Designing an antibody against a gamma-butyrobetaine hydroxylase-like domain

How can one antibody accommodate both a loop that pairs an acidic glutamate with a bulky tryptophan and a helix that mixes opposite charges with hydrophobic side chains? That is the problem posed by this site on a bacterial gamma-butyrobetaine hydroxylase-like N-terminal domain-containing protein. All structures and binding outcomes here are computed predictions, not measurements.

Target: MGLLDKIQPKKPQPKPTALSFDDDGNLLVRWDDGRESKFPPRWLRARCPCAECVEEWSGRRMVDEAQVKVDVKPQGMDEVGRYAMQVRWSDGHDTGIYSWDYLLKIRDEQP

Starting antibody Fv: VH: QITLKESGPTLVKPTQTLTLTCTVSGFSLTTYGVHWIRQPPGKALEWLGVILHKGELKYNAAFMSRLTITKDNSKNQVVLTMNNMDPVDTATYYCARLDYVIRGFDYWGQGTLVTVSS VL: DIQMTQSPSSLSASVGDRVTITCKASQDIDNKLAWYQQKPGKAPKLLIYDASWLYTGVPDRFSGSGYGTDFTFTISSLQPEDIATYFCQQLSGNSLTFGQGTKLEIK

The predicted pose of the binder on its target:
Amino acid sequence: MGLLDKIQPKKPQPKPTALSFDDDGNLLVRWDDGRESKFPPRWLRARCPCAECVEEWSGRRMVDEAQVKVDVKPQGMDEVGRYAMQVRWSDGHDTGIYSWDYLLKIRDEQP
Amino acid sequence: QITLKESGPTLVKPTQTLTLTCTVSGFSLTTYGVHWIRQPPGKALEWLGVILHKGELKYNAAFMSRLTITKDNSKNQVVLTMNNMDPVDTATYYCARLDYVIRGFDYWGQGTLVTVSS
Amino acid sequence: DIQMTQSPSSLSASVGDRVTITCKASQDIDNKLAWYQQKPGKAPKLLIYDASWLYTGVPDRFSGSGYGTDFTFTISSLQPEDIATYFCQQLSGNSLTFGQGTKLEIK
């Protein structure tokens, strides 16, 4: 796979064009820069940006992935305005609003 | 949907205490803190302080001897009290929400002009 | 406290011009800087966060760059509706401090 396979122009701040959950609960995101992301459910849940999961003043994450149940699944998603989604999780957690900007930031945090 | 609105007196005499209420809607005070920011006419914004979602307070050192911020989560209200007002405290007072993931004030009240004069 | 020195204090430009505003922090703030637009009689609007990230709904003619102490805000092609005062703001310190603003006018 050479550089010629990536002929689409790079956008400065890509936005999602499609979002869905697959059968395993992974969040699938297609970006308008031609990239695709797959966020595993446990990984995504551990990165919930809400006030219970992120220390308010410092921004430090308070949830370790090891603290999240291995079998956590999304149970629903609602779009918030035109800029974010709210996920309802099988562990009862539903306070997280994942903005498109946040999803873009964490797409680069994947191993 | 997310809104903040400042309310309170618009005219205060020198030495009096200012009390402003920020009423929020579309989010919970148990999930986001509310900041107070003011702007003297034609001048820069000045951050006054915050009550964080768990109730911790942080104040700008320049104002902390005169400021009290309290809240009532069930009423969706945050209250700023500022003692010993002076004509230099004439400003538009805003309440605002900081998104800690983005790190920016993404929602502001429309502001209320408080004039301090005899 | 971290002081934010913003320049220029005022700027005149024509529609279509590239506009550049700078902001300097008195100490290293990494990328913890936001830019706001404020029109007369209105509350500020968030444009840029984390120095270079465009807030939702903001046109892509706005951009930001920088890290550490030196930050730049750019409008690539000035539009009539961009006439406003622009502020930077740091989110690294124990107090949150704003630049003194740049008033942008049409020639």
């Amino acid at each position: 796979m050479g550089l010629l396979d990536k002929i689409q122009p790079k956008k400065p701040q890509p936005k999602p064009t499609a979002l869905s959950f697959d059968d395993d609960g992974n969040l699938l995101v297609r970006w308008d820069d031609g990239r695709e992301s797959k966020f595993p459910p446990r990984w995504l849940r551990a990165r919930c940006p809400c006030a219970e999961c992120v220390e308010e003043w410092s921004g430090r994450r308070m949830v370790d992935e090891a603290q999240v149940k291995v079998d956590v699944k999304p149970q629903g998603m609602d779009e918030v305005g035109r800029y974010a989604m709210q996920v309802r999780w099988s562990d009862g957690h539903d306070t997280g609003i994942y903005s498109w900007d946040y999803l873009l930031k964490i797409r680069d945090e994947q191993p | 949907q997310i809104t903040l609105k400042e309310s309170g007196p618009t005219l205060v005499k020198p030495t009096q205490t200012l009390t402003l209420t920020c009423t929020v809607s579309g989010f919970s005070l148990t999930t986001y803190g509310v900041h107070w920011i003011r702007q003297p006419p034609g001048k820069a914004l000045e951050w006054l302080g915050v009550i964080l979602h768990k109730g911790e307070l942080k104040y700008n050192a320049a104002f902390m001897s005169r400021l009290t911020i309290t809240k009532d989560n069930s009423k969706n209200q945050v209250v700023l009290t500022m003692n010993n007002m002076d004509p230099v405290d004439t400003a538009t007072y805003y309440c605002a929400r900081l998104d800690y993931v983005i790190r920016g004030f993404d929602y502001w009240g429309q502001g209320t002009l408080v004039t301090v004069s005899s | 406290d971290i002081q934010m020195t913003q320049s220029p204090s005022s700027l005149s430009a024509s529609v279509g011009d590239r506009v550049t505003i700078t902001c300097k922090a008195s100490q290293d703030i990494d990328n913890k800087l936001a830019w706001y637009q404020q029109k007369p009689g209105k509350a500020p609007k968030l444009l840029i966060y984390d120095a270079s990230w465009l807030y939702t709904g903001v046109p892509d003619r706005f951009s930001g760059s920088g890290y550490g102490t030196d930050f730049t805000f750019t409008i690539s092609s000035l539009q009539p509706e961009d006439i406003a005062t622009y502020f930077c703001q740091q989110l690294s310190g124990n107090s949150l401090t704003f630049g003194q603003g740049t008033k942008l006018e049409i020639k």

Numbering is sequential along each chain. At the start, heavy-chain CDR-H2 meets target loop residues Glu56 and Trp57, while light-chain CDR-L2 meets the target helix around Lys105. Each step is made from, and compared with, the best design so far.

1. Should I prioritize heavy-chain Lys58Met when choosing which binders to make? No; predicted binding falls sharply. The CDR-H2 lysine rests against target Trp57, whereas the mutant cannot be placed reliably. Methionine is similar in length, so the lysine's charge may matter beside that aromatic ring.

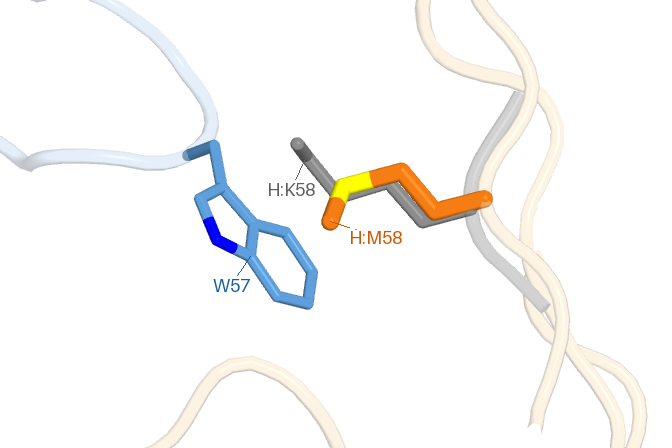
Heavy-chain Lys58Met is overlaid on the earlier pose beside target Trp57, with the old side chain gray, the new one orange and the target blue. Each close-up shows one of several predicted models, with close polar atoms joined by dashes; the discussion ignores those that don't recur across predictions.

2. Does heavy-chain Lys58Met with light-chain Leu96Val render the binder less effective? Yes, it is predicted to be far less effective. Both original residues touch target Trp57, and no dependable complex emerges without them. Shortening the CDR-L3 leucine does not rescue the methionine.

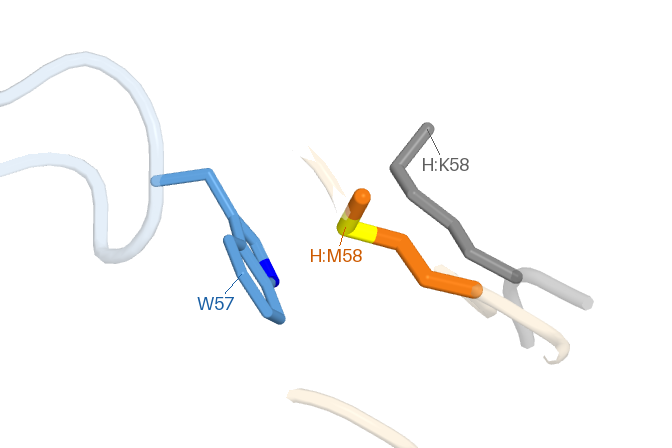
Heavy-chain Lys58Met is shown beside target Trp57.

3. Should heavy-chain Tyr107His be avoided? Not necessarily; it is predicted to be neutral, and is not kept. The CDR-H3 tyrosine hydrogen-bonds to target Tyr83, while histidine finds no lasting partner. Light-chain Thr56 also leaves that target residue, so both contacts seem dispensable.

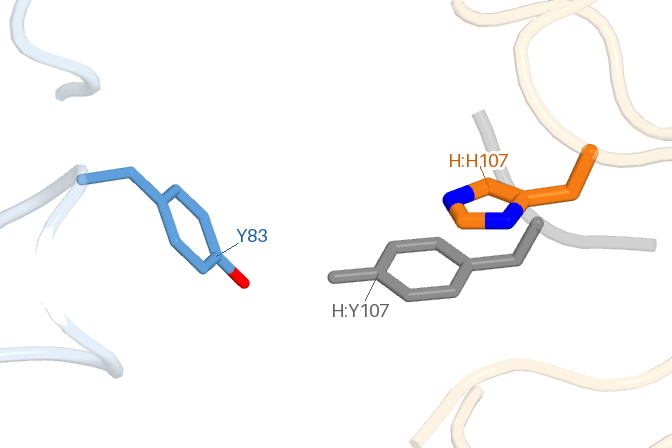
Heavy-chain Tyr107His is shown with target Tyr83.

4. Should I prioritize heavy-chain Leu52Trp and His53Arg with light-chain Leu54Trp? No; modelled binding drops steeply. The original heavy-chain pair covers target Ala51, Glu56 and Trp57, and the light-chain leucine makes a backbone hydrogen bond to target Gln13. The mutant's placement is uncertain. Crowding is plausible, but no single mutation can be blamed.

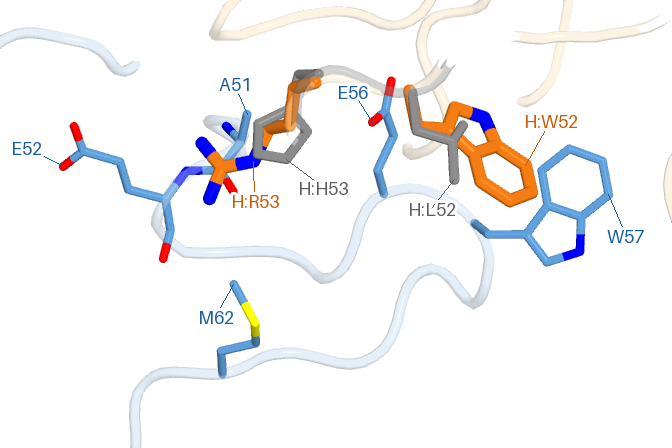
Heavy-chain Leu52Trp and His53Arg are overlaid on the earlier pose near target Ala51, Glu56 and Trp57.

5. Does light-chain Leu54Asn make the binder less effective? No; predicted binding is about equal, and leucine stays. Asparagine keeps the backbone bond to target Gln13 and adds a hydrogen bond to target Lys10. Losses elsewhere, including hydrogen bonds to target Tyr83 and Asp101, may offset that gain.

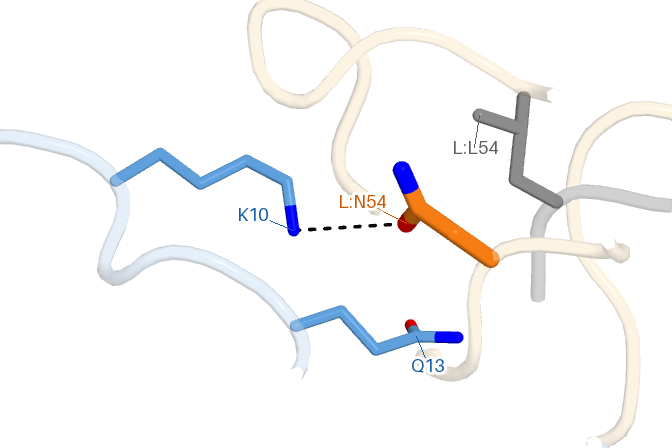
Light-chain Leu54Asn is shown with target Lys10 and Gln13.

6. Should heavy-chain Leu52Ser with His53Lys be avoided? Yes, computed binding drops greatly. The original residues fit against target Ala51, Glu56 and Trp57, but their replacements yield no trustworthy arrangement. Small, polar serine may strip away hydrophobic packing, although lysine could also be responsible.

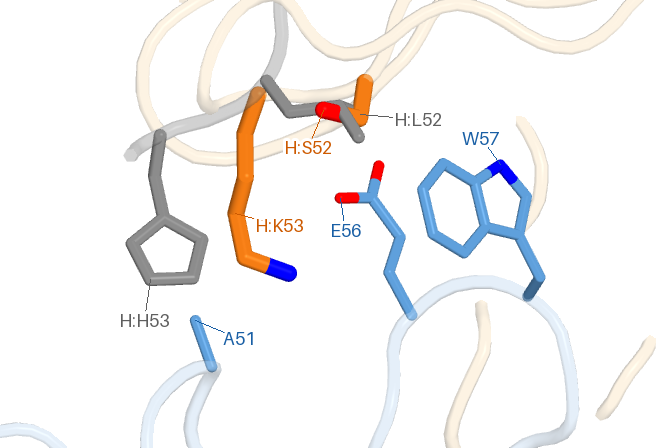
Heavy-chain Leu52Ser and His53Lys are shown with target Ala51, Glu56 and Trp57.

7. Should I prioritize heavy-chain Leu98Lys? Yes; predicted binding rises, and the mutation is carried forward. The CDR-H3 leucine makes no consistent contact, whereas lysine just reaches target Glu56 and Trp57. Positive charge near the glutamate may explain the gain, which comes despite lost contacts with target Tyr83.

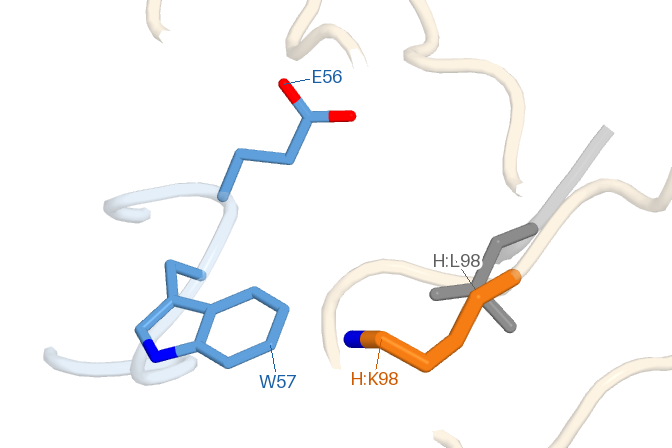
Heavy-chain Leu98Lys is shown with target Glu56 and Trp57.

8. Does heavy-chain His53Arg with light-chain Leu54Trp weaken the binder? No; expected binding is similar, and neither is kept. The antibody shifts, but both backbone bonds survive. Arginine adds a hydrogen bond to the target Val54 backbone, and tryptophan lies against target Lys11 and Pro12. This casts suspicion on heavy-chain Leu52Trp in step 4, though heavy-chain Lys98 was absent then.

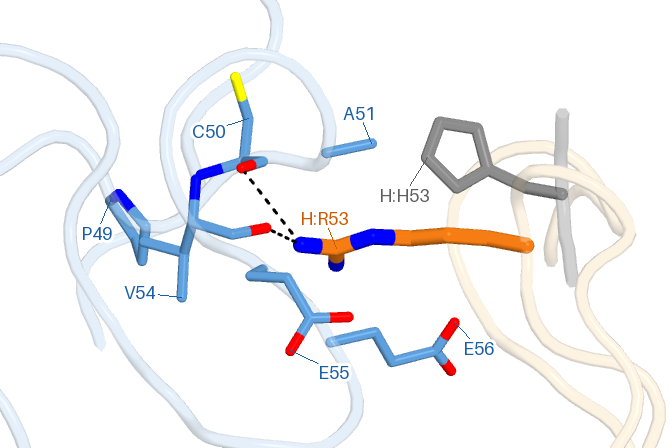
Heavy-chain His53Arg is shown with target Ala51, Val54 and Glu56.

9. Should light-chain Asp50Tyr be avoided? Yes, predicted binding drops. Aspartate forms a salt bridge with target Lys105, while tyrosine merely leans against it. Losing the charge pair probably outweighs the new hydrogen bonds from heavy-chain Arg103 to the target backbone at Trp57 and Ser58.

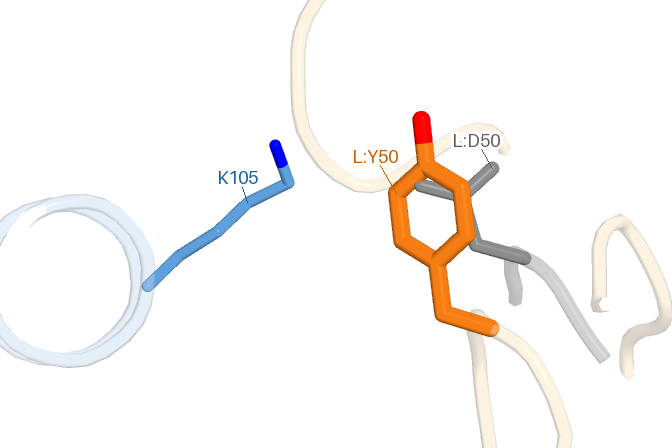
Light-chain Asp50Tyr is shown beside target Lys105.

10. Should I prioritize light-chain Trp53Tyr with Thr56Lys? Yes; modelled binding rises, and both are kept. Tyrosine gives up tryptophan's contact with target Gln13, but stays against target Leu104 and Lys105 and hydrogen-bonds to Asp108 on the same helix. Threonine only grazes target Asp101, whereas the longer lysine rests on target Tyr83. Either mutation could supply the gain.

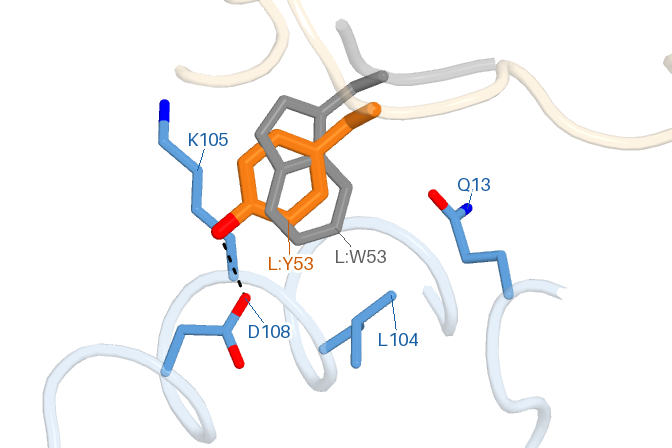
Light-chain Trp53Tyr is shown with target Gln13, Leu104, Lys105 and Asp108.

11. Does heavy-chain Tyr100Asn with light-chain Leu54Gln render the binder less effective? No; it is predicted to be about as effective, and the pair is set aside. Tyrosine covers target Ala51, Val54, Glu55 and Glu56, while asparagine only brushes that loop. Glutamine's added packing against target Gln13, and a new salt bridge from light-chain Asp60 to target Lys15, may compensate.

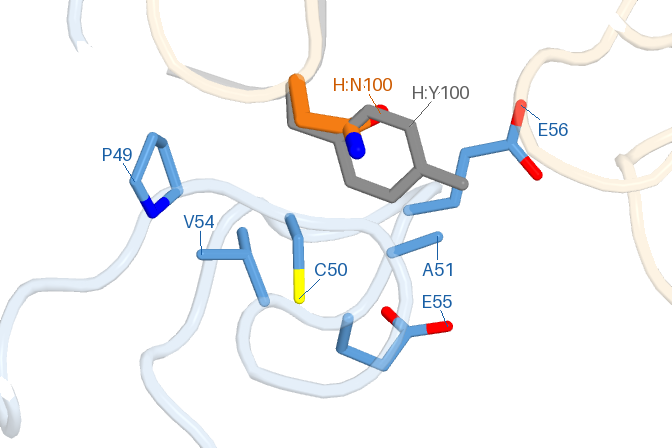
Heavy-chain Tyr100Asn is shown with target Ala51, Val54, Glu55 and Glu56.

12. Should heavy-chain Tyr100Arg with light-chain Tyr49Trp and Leu54Gln be avoided? No, the combination boosts predicted binding, and all three are carried forward. Like tyrosine, arginine lies along target Ala51, Val54 and Glu56, but it also hydrogen-bonds to that valine's backbone and brings positive charge to an acidic loop. The framework tryptophan keeps contact with target Asp101 and extends to Lys105, while glutamine again meets target Gln13. This step cannot separate their contributions.

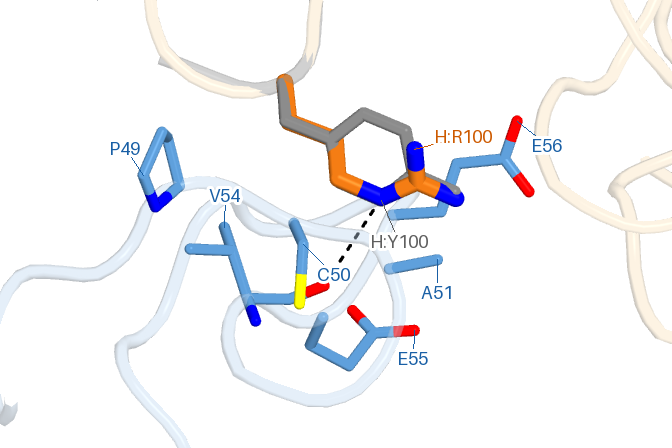
Heavy-chain Tyr100Arg is shown with target Ala51, Val54 and Glu56.

13. Should I prioritize heavy-chain Val50Ile with Arg100Glu? No; computed binding falls sharply. Isoleucine touches target Trp57 as valine does, but glutamate loses arginine's packing and hydrogen bond, scarcely reaching target Pro49 and Glu56. Heavy-chain Ile102 also leaves target Asp101 and Tyr102. Repulsion from the acidic loop is a likely cause, though the isoleucine at heavy-chain position 50 may contribute.

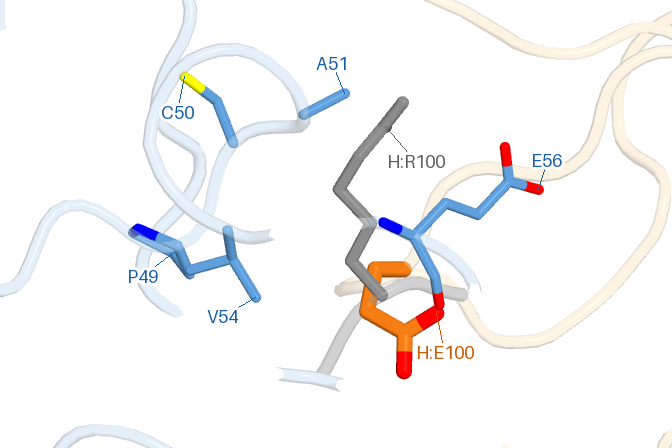
Heavy-chain Arg100Glu is shown with target Pro49, Ala51, Val54 and Glu56.

14. Does light-chain Asn31Phe make the binder less effective? No; predicted binding is essentially unchanged, and asparagine stays. Both side chains only skim target Lys105, so this CDR-L1 position seems too peripheral for an aromatic ring to help.

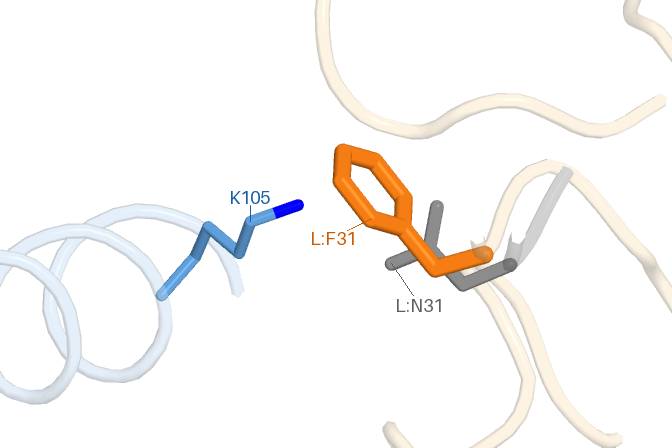
Light-chain Asn31Phe is shown with target Lys105.

15. Should heavy-chain Arg100Tyr be avoided? Yes, predicted binding drops steeply. Arginine's contacts with target Ala51, Val54 and Glu56 give way to a complex that cannot be modelled with confidence. This single mutation shows that arginine matters in the present design. Earlier designs accommodate tyrosine here, and the contacts do not explain the difference.

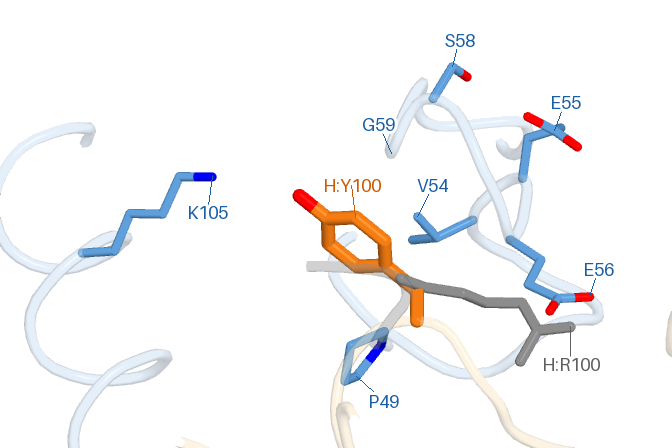
Heavy-chain Arg100Tyr is shown with target Pro49, Val54, Glu55 and Glu56.

The best design overall comes from step 12. It carries heavy-chain Leu98Lys and Tyr100Arg, plus light-chain Tyr49Trp, Trp53Tyr, Leu54Gln and Thr56Lys. It is predicted to bind far better than the start, with a confidently modelled interface.

Final antibody Fv: VH: QITLKESGPTLVKPTQTLTLTCTVSGFSLTTYGVHWIRQPPGKALEWLGVILHKGELKYNAAFMSRLTITKDNSKNQVVLTMNNMDPVDTATYYCARKDRVIRGFDYWGQGTLVTVSS VL: DIQMTQSPSSLSASVGDRVTITCKASQDIDNKLAWYQQKPGKAPKLLIWDASYQYKGVPDRFSGSGYGTDFTFTISSLQPEDIATYFCQQLSGNSLTFGQGTKLEIK

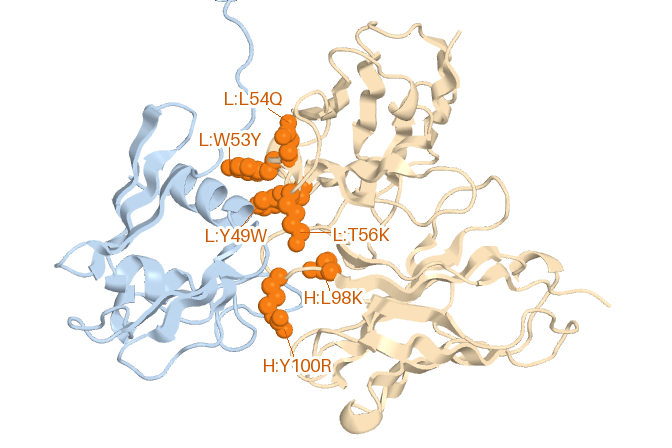
The whole final complex shows the target in pale blue and the antibody in pale orange, with side chains that differ from the start as orange spheres.

At the target's acidic loop, the predictions favor long, positive side chains: heavy-chain Lys98 and especially Arg100. Target Glu56 is held by backbone hydrogen bonds from heavy-chain Gly33 and His53. Target Trp57 is surrounded by heavy-chain Trp47, Val50, Leu52 and Lys58 and light-chain Leu96. This largely hydrophobic group is best preserved, since every variant that alters it fares far worse, although only Lys58 is tested alone.

At the helix, the predictions favor acidic light-chain Asp50 opposite target Lys105, flanked by aromatic light-chain Trp49 and Tyr53, the latter hydrogen-bonding to target Asp108. Light-chain positions 31 and 54 and heavy-chain position 107 appear more forgiving. The predictions argue against giving up the salt bridge to target Lys105, changing the size of heavy-chain Leu52 drastically, or replacing heavy-chain Arg100 with tyrosine or, probably, an acidic residue.